# Nanobody contacts with an ANTAR domain-containing protein

The target is an ANTAR domain-containing protein from Rhodobacterales.

Target sequence: MAKEEELIRLERELVDTRNAAVAMILGMAEGIVSSPAGREELASGFEAAAKDADQVTKRLATLVSLALRNGGRC

Starting nanobody, numbered sequentially along its chain: EVQLVESGGGLVQPGGSLRLSCAASGFTISRVAMAWFRQAPGKEREFVAESIRDGDTRYGASVVGRFTMSRDDSKNTVYLQMNSLRAEDTAVYYCAALLSRGKFGATLYWGQGTLVTVSS

A model of the two together, with the target as the first chain:
């Protein structure tokens, strides 16, 4: 019971931490690129760099890439 | 404008099933990470499920094996199929989308929520 509640809390903290990291990476990316074409190029770069990585890295790279591609479209 | 509208909540008996819907407008869900969260009275908001892209779905430990998240791009809608419901699943369920907002990265956009009550 107490262990289950702790697991749920840790899961939320992991998701929150991961999303915060995505936001920070995007903040840095906005200092580097200023155009939709630049965002697409950077998004493709993240996916290519993570191609042979573990699942955690691939998921992070995917989240960053999706957010970069949606930045000029929302 | 971005909007997420949840529906399908209600009263259900333990062991029963419900399917929640989240209709999105102002953006196309096909290339957007979508998620479900829930919040029971007096508790912190809990991660339930996320779909980063079609076929890449992850669940919280308390619901894995019982809940299934899916997408219908033609209706711009995501779903949460909830089976084998328990009293502990009673909560307001929120749909969320991870969208870029201006110069400062990404944030979650939230729906208003739909109440699920699991009770005899």
């Amino acid at each position: 019971m107490a262990k289950e509640e702790e697991l749920i809390r840790l899961e939320r903290e992991l998701v929150d931490t991961r999303n915060a990291a995505v936001a920070m990476i995007l903040g840095m990316a906005e200092g580097i690129v200023s155009s939709p074409a630049g965002r697409e190029e950077l998004a493709s770069g993240f996916e290519a760099a993570a191609k042979d990585a573990d699942q955690v890295t691939k998921r992070l790279a995917t989240l960053v890439s999706l957010a970069l591609r949606n930045g000029g479209r929302c | 404008e971005v909007q997420l509208v949840e529906s399908g909540g209600g009263l259900v008996q333990p062991g029963g099933s419900l399917r929640l819907s989240c209709a999105a407008s102002g953006f196309t869900i096909s290339r957007v990470a979508m998620a479900w969260f829930r919040q029971a009275p007096g508790k912190e908001r809990e991660f339930v499920a996320e779909s980063i892209r079609d076929g890449d779905t992850r669940y919280g430990a308390s619901v894995v094996g019982r809940f299934t998240m899916s997408r219908d791009d033609s209706k711009n809608t995501v779903y949460l199929q909830m089976n084998s419901l328990r009293a502990e699943d009673t909560a307001v369920y929120y749909c969320a989308a991870l969208l870029s907002r201006g110069k400062f990265g990404a944030t979650l956009y939230w729906g208003q929520g739909t109440l699920v009550t699991v009770s005899s």

All structures and effects on binding described here are computed predictions, and they may be mistaken.

## CDR2 near target R18 and R59

Trial 1 makes two edits to the template, meaning the best design so far: E to D at position 50 and R to K at position 58. Binder E50 forms a salt bridge with target R18, while binder R58 rests against target R59, close to the like charges of both arginines. The variant is a poorer predicted binder and cannot be placed reliably on the target. Both edits preserve charge, so reach may matter: aspartate is perhaps too short for the salt bridge.

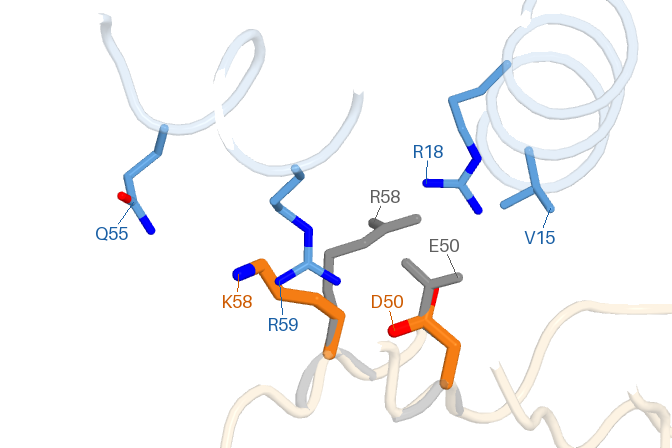
The edits E to D at position 50 and R to K at position 58, overlaid on the template's pose, with old side chains in gray, new ones in orange and target V15, R18, Q55 and R59 in blue. Each close-up shows one of several predicted models, with close polar atoms joined by dashes; a bond that most other predictions lack is treated as absent in the text.

Trial 2 pairs I to Q at position 52 with S to V at position 100. Binder I52 nestles among target R59, T62 and L63, and binder S100 lies against target G71. This pair is inferior by the score, again without a dependable binding mode. A polar amide probably suits the largely nonpolar contact at 52 badly, although the valine could share the blame.

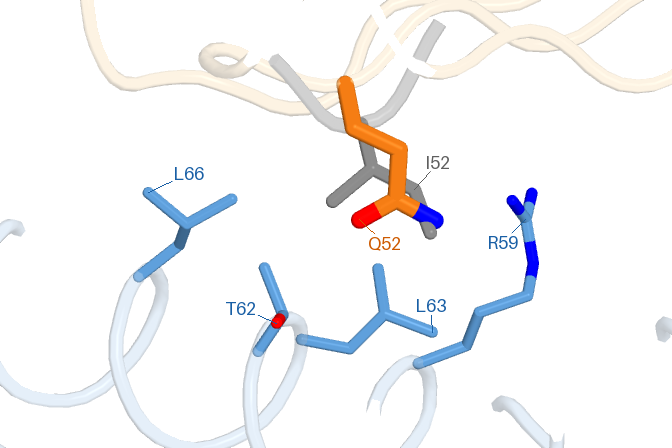
The edit I to Q at position 52, overlaid on the template's pose near target R59, T62, L63 and L66.

Trial 3 tests R to Y at position 58 alone, replacing the binder arginine that sits beside target R18 and R59. The result is a poorer predicted binder whose placement is uncertain. Removing the like charge is evidently not enough, and a rigid ring may fit badly where a flexible chain lay.

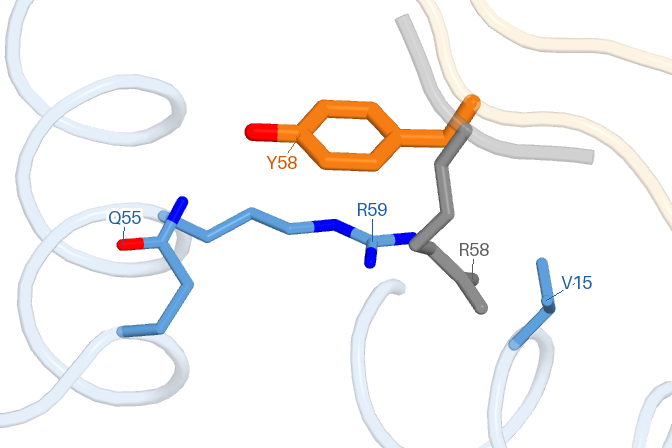
The edit R to Y at position 58, with target V15, Q55 and R59.

## CDR3 and the neighboring loops

Trial 4 combines G to S at position 55 with L to Q at position 108. Binder G55 has no lasting contact, and binder L108 only grazes target N19. The variant is superior by the score and becomes the template. Q108 now hydrogen-bonds to target N19, while S55 still makes no regular contact. The backbone of binder R45 also bonds to target R12, although binder R31 and R53 come near the like charge of target R69. The new hydrogen bonds may explain the gain, but neither edit is tested alone.

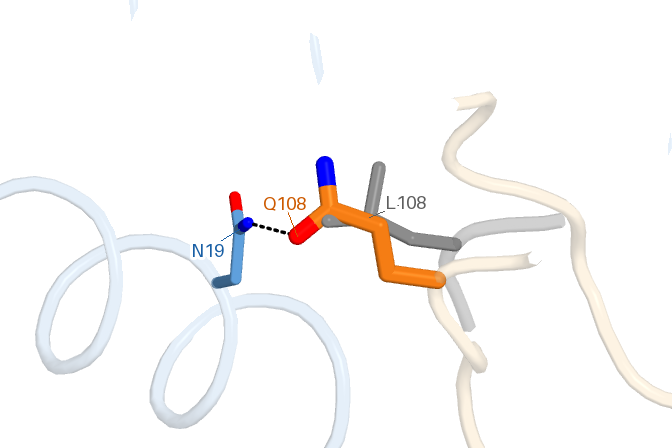
The edit L to Q at position 108, beside target N19.

Trial 5 introduces L to V at position 98 and G to L at position 102. Binder L98 leans on target N19, whereas binder G102 makes no consistent contact. The design is a far poorer predicted binder, with no convincing position on the target. Valine may fall short of the surface that leucine reaches, or a bulky residue at 102 may distort the loop.

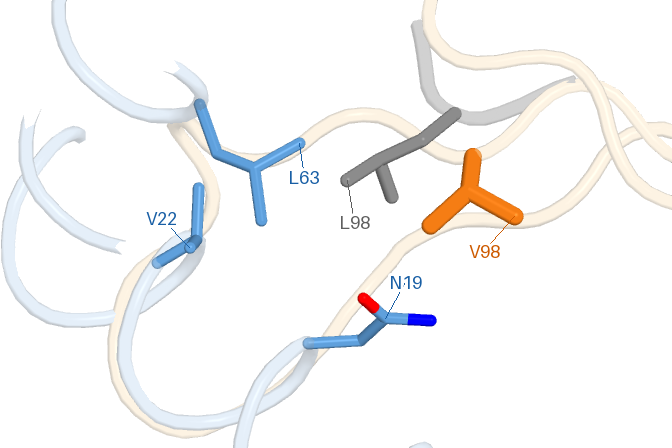
The edit L to V at position 98, overlaid on the template's pose near target N19, V22 and L63.

In trial 6, the edits are S to Y at position 100 and G to N at position 102. Binder S100 only brushes target A67 and G71, and binder G102 stays clear. The score is essentially unchanged, so the template stands. Y100 packs against target V22, A23 and L26, and N102 finds no steady partner. Meanwhile, binder A106 moves from target A23 to N19, and binder Q108 loses its hydrogen bond. There seems to be room for a large residue at 100, with the added packing perhaps offset by these rearrangements.

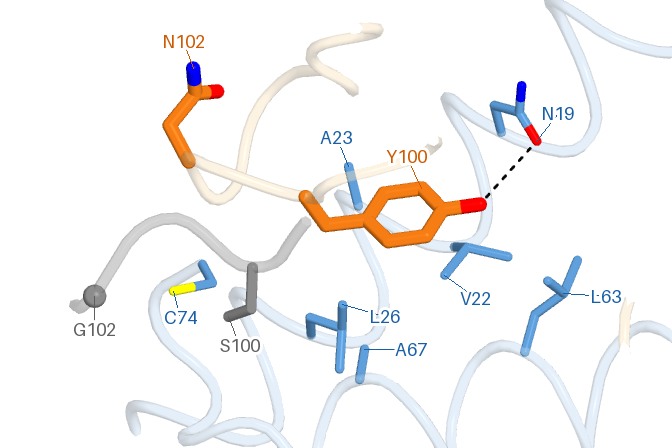
The edits S to Y at position 100 and G to N at position 102, with target N19, V22, A23, L26 and nearby residues.

Trial 7 makes the edit L to F at position 98, where the binder's leucine meets target N19, along with G to N at position 102, which is out of contact. By the score it is inferior, and its docking is unresolved. Because N102 was tolerated in trial 6, phenylalanine is the likelier cause. Together with trial 5, this suggests that the space at 98 suits leucine better than a smaller or larger side chain.

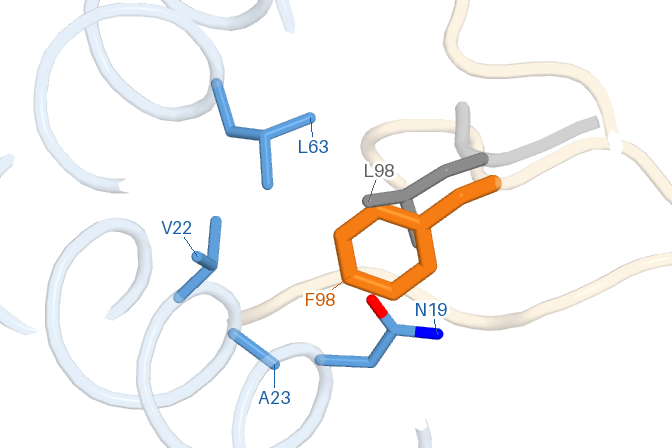
The edit L to F at position 98, among target N19, V22, A23 and L63.

Trial 8 joins R to E at position 31 with R to Q at position 58. Binder R31 touches target L66, makes a backbone hydrogen bond to N70 and lies near the positive R69. Binder R58 still faces target R18 and R59. The variant is about as good a predicted binder as the template, which is retained. E31 keeps the L66 and N70 contacts, Q58 stays against R59, and the like-charge pairings at both sites disappear. Neither arginine appears essential, yet relieving their repulsion brings no evident net benefit.

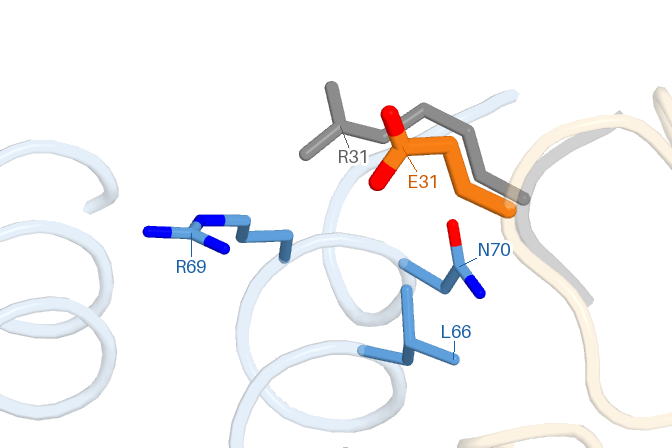
The edit R to E at position 31, with target L66, R69 and N70.

Trial 9 applies S to R at position 100 and Q to W at position 108. The binder's serine scarcely reaches target A67 and G71, and its glutamine hydrogen-bonds to target N19. A better predicted binder results, and both edits enter the template. The nanobody shifts its pose, with R100 packing against target L26 and C74 and forming a salt bridge with E30, while W108 covers target V15. Binder F104 gains contact with target G27, although binder E44 loses its salt bridge to target R12 and binder E46 approaches the like charge of target E11. Arginine plausibly suits this site because its long stem packs while its tip pairs with an acid, but the tryptophan may contribute as well.

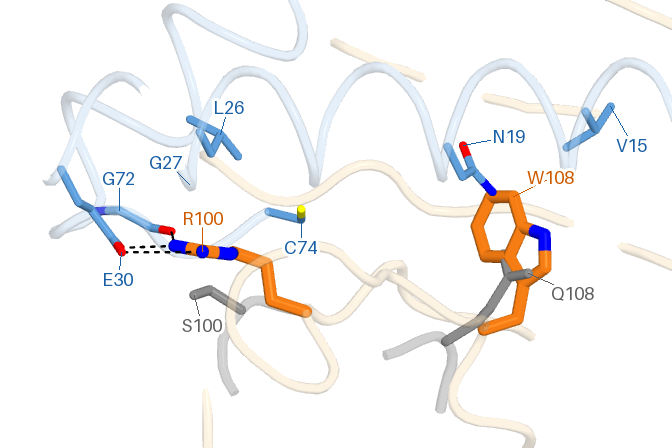
The edits S to R at position 100 and Q to W at position 108, with the earlier binder overlaid on the new pose near target V15, N19, L26, E30 and C74.

Trial 10 is a single edit, K to R at position 103, where the binder's lysine lies against target G27. The arginine version is superior by the score and is carried forward. R103 keeps that packing and adds a hydrogen bond to the backbone of target G27 and a salt bridge with target E30. Since the charge is the same, the advantage probably comes from the longer reach and multiple hydrogen-bond donors of the guanidinium group.

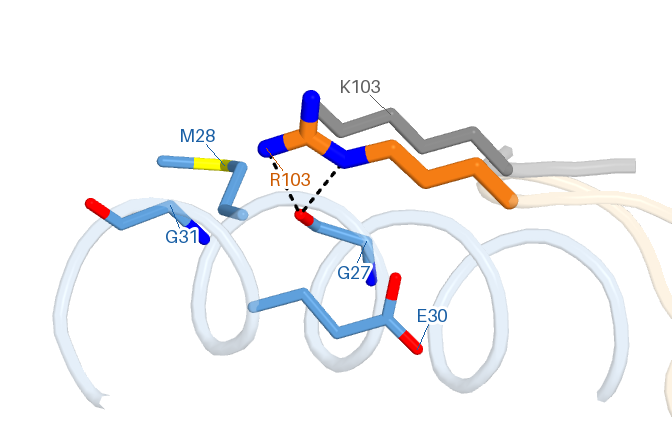
The edit K to R at position 103, with target G27, M28, E30 and G31.

## The flanks of the interface and CDR2

Trial 11 consists of R to D at position 31 and G to S at position 105. Binder R31 now lies across target L66, R69 and N70 and hydrogen-bonds to the R69 backbone, while binder G105 skims target A23. The variant is a better predicted binder and takes over as the template. D31 touches only target N70, and S105 remains marginal. Elsewhere, binder R53 settles against target L66, and binder R103 adds a backbone-to-backbone hydrogen bond with target G27. The edited residues' own contacts do not explain the gain, which may come from these adjustments in the loops.

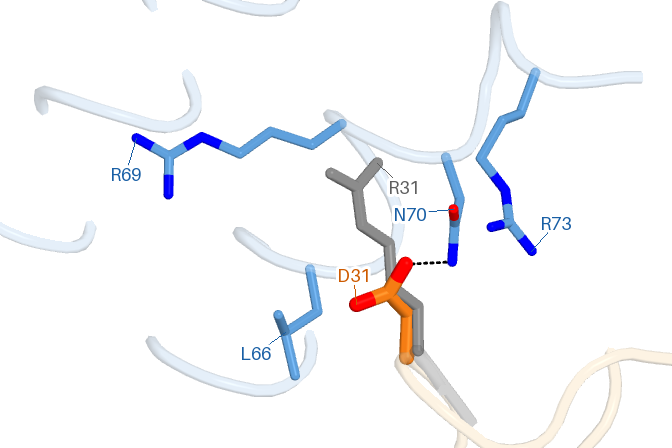
The edit R to D at position 31, near target L66, R69, N70 and R73.

Trial 12 brings together R to G at position 53 and R to M at position 58. Binder R53 has a salt bridge with target E47 and packs against L66, and binder R58 remains beside the positive target residues R18 and R59. The pair proves superior by the score, and the template adopts both edits. G53 gives up those contacts and only grazes target T62, while M58 preserves the packing on target R59 without a charge. Binder A33 now meets target L63, and binder E44 regains its salt bridge with target R12, which binder F37 no longer touches. Methionine may offer the flexibility that tyrosine lacked, but as glutamine brought no net gain in trial 8, closer seating around G53 could matter as much.

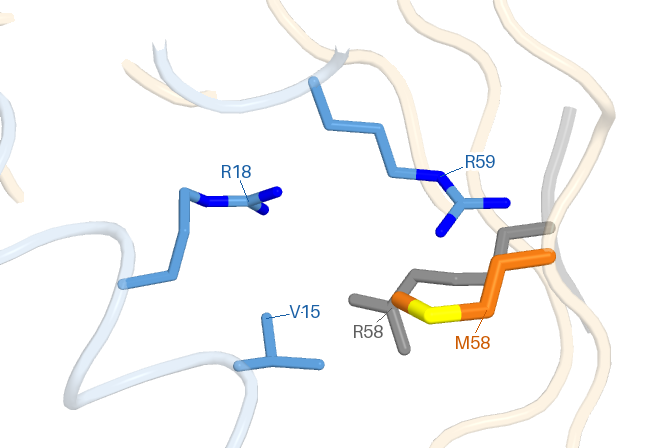
The edit R to M at position 58, with target V15, R18 and R59.

Trial 13 tries S to H at position 55 and F to L at position 104. In the template, binder S55 touches target K58, and binder F104 spreads over target M24, G27 and M28. The outcome is a much poorer predicted binder. H55 extends its packing to target R59 and T62 and hydrogen-bonds to the latter, but L104 makes only glancing contact with target A23, M24 and G27. The salt bridge from binder D54 to target K58 disappears, as do the contacts of binder A33 with target L63 and binder D56 with target Q55. Leucine probably covers the methionine patch less well than a ring, and histidine may displace its CDR2 neighbors.

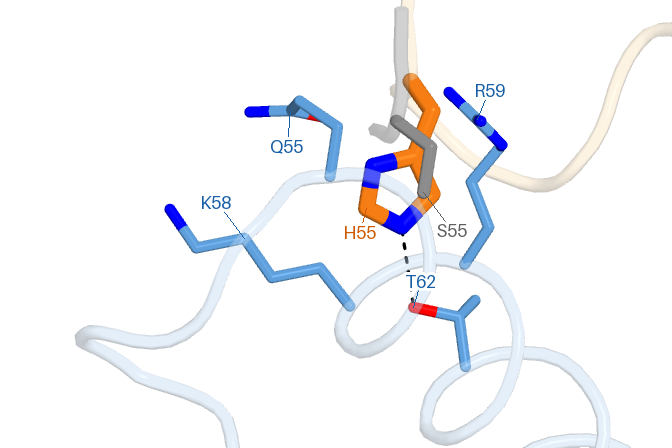
The edit S to H at position 55, with target Q55, K58, R59 and T62.

Trial 14 makes the edits D to T at position 56 and R to N at position 103. Binder D56 packs against target Q55 and forms backbone hydrogen bonds with Q55 and R59, while binder R103 is hydrogen-bonded to target G27. This design is far inferior by the score. T56 merely rests on target R59, and N103 hardly reaches target A23 and G27. Binder D31 gains a hydrogen bond to target N70, but binder A33, R45 and D54 lose their links to target L63, R12 and K58, respectively. Both edited sites lose their hydrogen bonds, so either could be responsible.

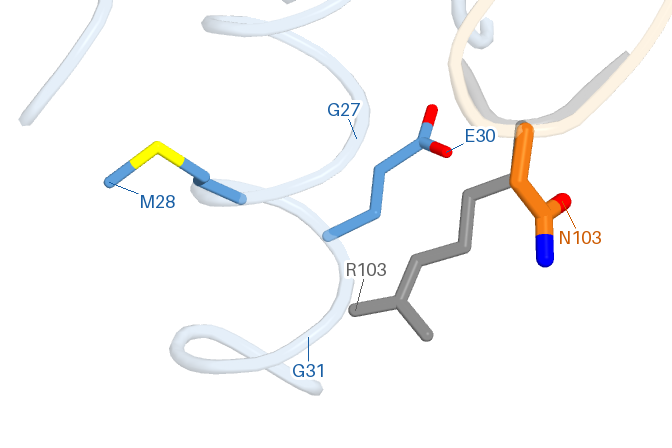
The edit R to N at position 103, near target G27, M28, E30 and G31.

Trial 15 examines E to M at position 50 with I to N at position 52. These binder residues still provide the salt bridge to target R18 and the packing against target R59, T62 and L63. The variant is a far poorer predicted binder, and no reliable complex emerges. Methionine cannot pair with the arginine's charge, and asparagine offers little nonpolar surface. With trials 1 and 2, this suggests that E50 and I52 anchor the interface, although neither is ever edited alone.

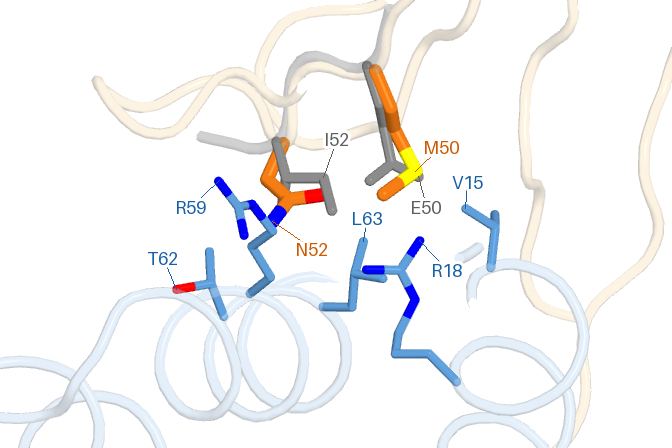
The edits E to M at position 50 and I to N at position 52, overlaid on the template's pose near target V15, R18, R59, T62 and L63.

## CDR1 and CDR2 beside the target's arginines

Trial 16 makes one edit, F to Y at position 27, at a binder residue that just brushes target R73. The two designs are about level by the score, and the template keeps phenylalanine. Y27 packs more fully against R73, but a contact with this terminal loop of the target seems to add little.

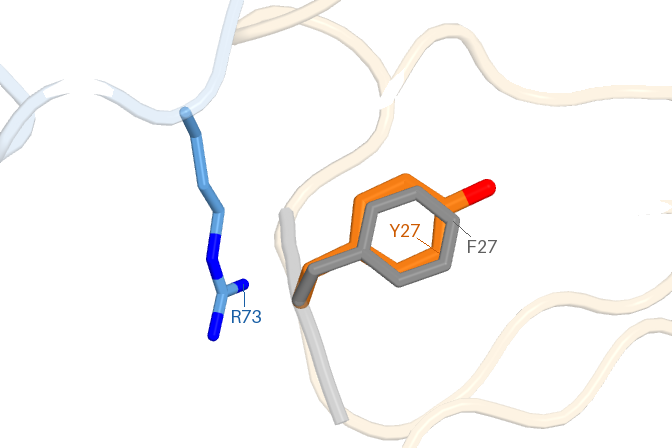
The edit F to Y at position 27, beside target R73.

Trial 17 introduces G to E at position 26 and F to E at position 27, both in slight contact with target R73. The acidic variant is a poorer predicted binder. Neither glutamate holds a contact with the target, binder D54 loses its salt bridge to target K58, and binder R100 leaves target G72. A nearby arginine does not guarantee a salt bridge, and removing the glycine and the aromatic ring may disturb the shape of CDR1.

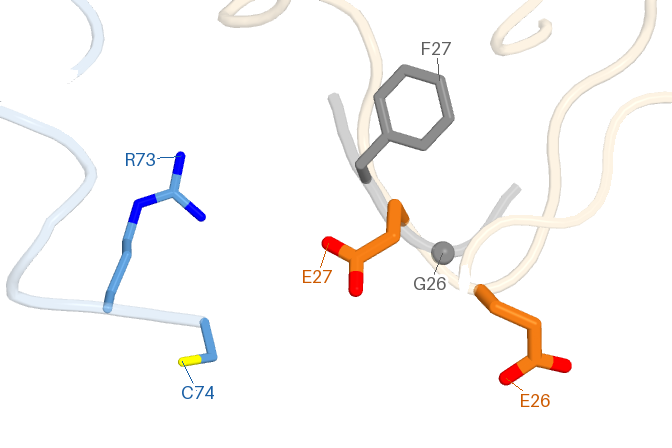
The edits G to E at position 26 and F to E at position 27, with target R73 and C74.

Trial 18 couples D to Y at position 56 with S to V at position 105. Binder D56 makes its backbone hydrogen bonds with target Q55 and R59, and binder S105 lightly touches target A23. By the score, the variant is greatly inferior. Y56 hydrogen-bonds to target R59 and packs against R59 and L63, while V105 stays peripheral. Binder F37, F47 and E50 gain contacts, but binder I52, A33 and E44 lose their packing on target R59, L63 and R12, respectively. The ring may intrude on the surface that I52 and A33 use, though an effect of the valine cannot be excluded.

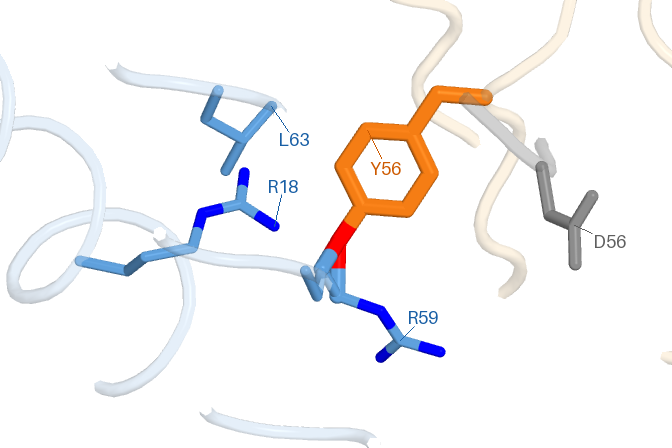
The edit D to Y at position 56, with the earlier binder overlaid on the new pose near target R18, R59 and L63.

## The interface as a whole

The best design is the template established in trial 12, a far better predicted binder than the starting nanobody, with a confidently modelled interface. It differs from the start in carrying D31, G53, S55, M58, R100, R103, S105 and W108.

Its sequence is: EVQLVESGGGLVQPGGSLRLSCAASGFTISDVAMAWFRQAPGKEREFVAESIGDSDTMYGASVVGRFTMSRDDSKNTVYLQMNSLRAEDTAVYYCAALLRRGRFSATWYWGQGTLVTVSS

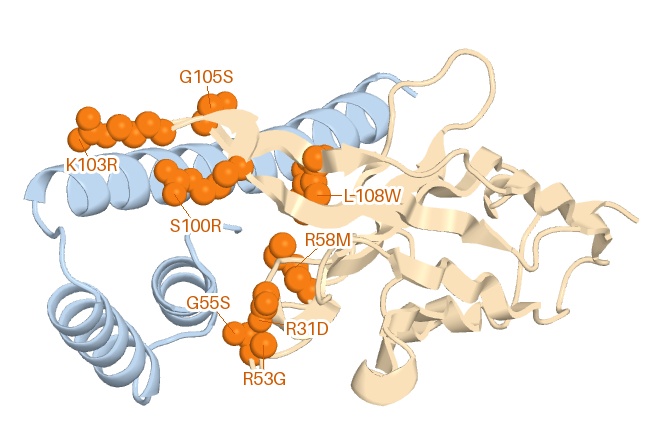
The whole final complex, with the target in pale blue, the binder in pale orange and the side chains that differ from the start as orange spheres.

In CDR2, the predictions favor glutamate at 50 to reach target R18 and a nonpolar isoleucine at 52 against target R59, T62 and L63. They also favor aspartates at 54 and 56, facing target K58 and Q55, small residues at 53 and 55, and a flexible, uncharged side chain at 58. In the framework, binder E44 pairs with target R9 and R12, and binder F47 covers target V15, although no trial edits either.

In CDR3, the preferred residues are leucine at 98 against target N19 and arginines at 100 and 103, which engage target E30 and the G27 backbone. Aromatic rings are favored at 104, over target M24 and M28, and at 108, on target V15. The arginine at 103 is the only gain traced to a single edit, so the other preferences are less certain.

The predictions argue against shortening or neutralizing E50, placing amides at 52, putting tyrosine at 56 or 58, resizing L98, trimming R103 or F104, and adding acids at 26 and 27. Above all, they disfavor new contacts that come at the expense of those already holding CDR2 and CDR3 in place.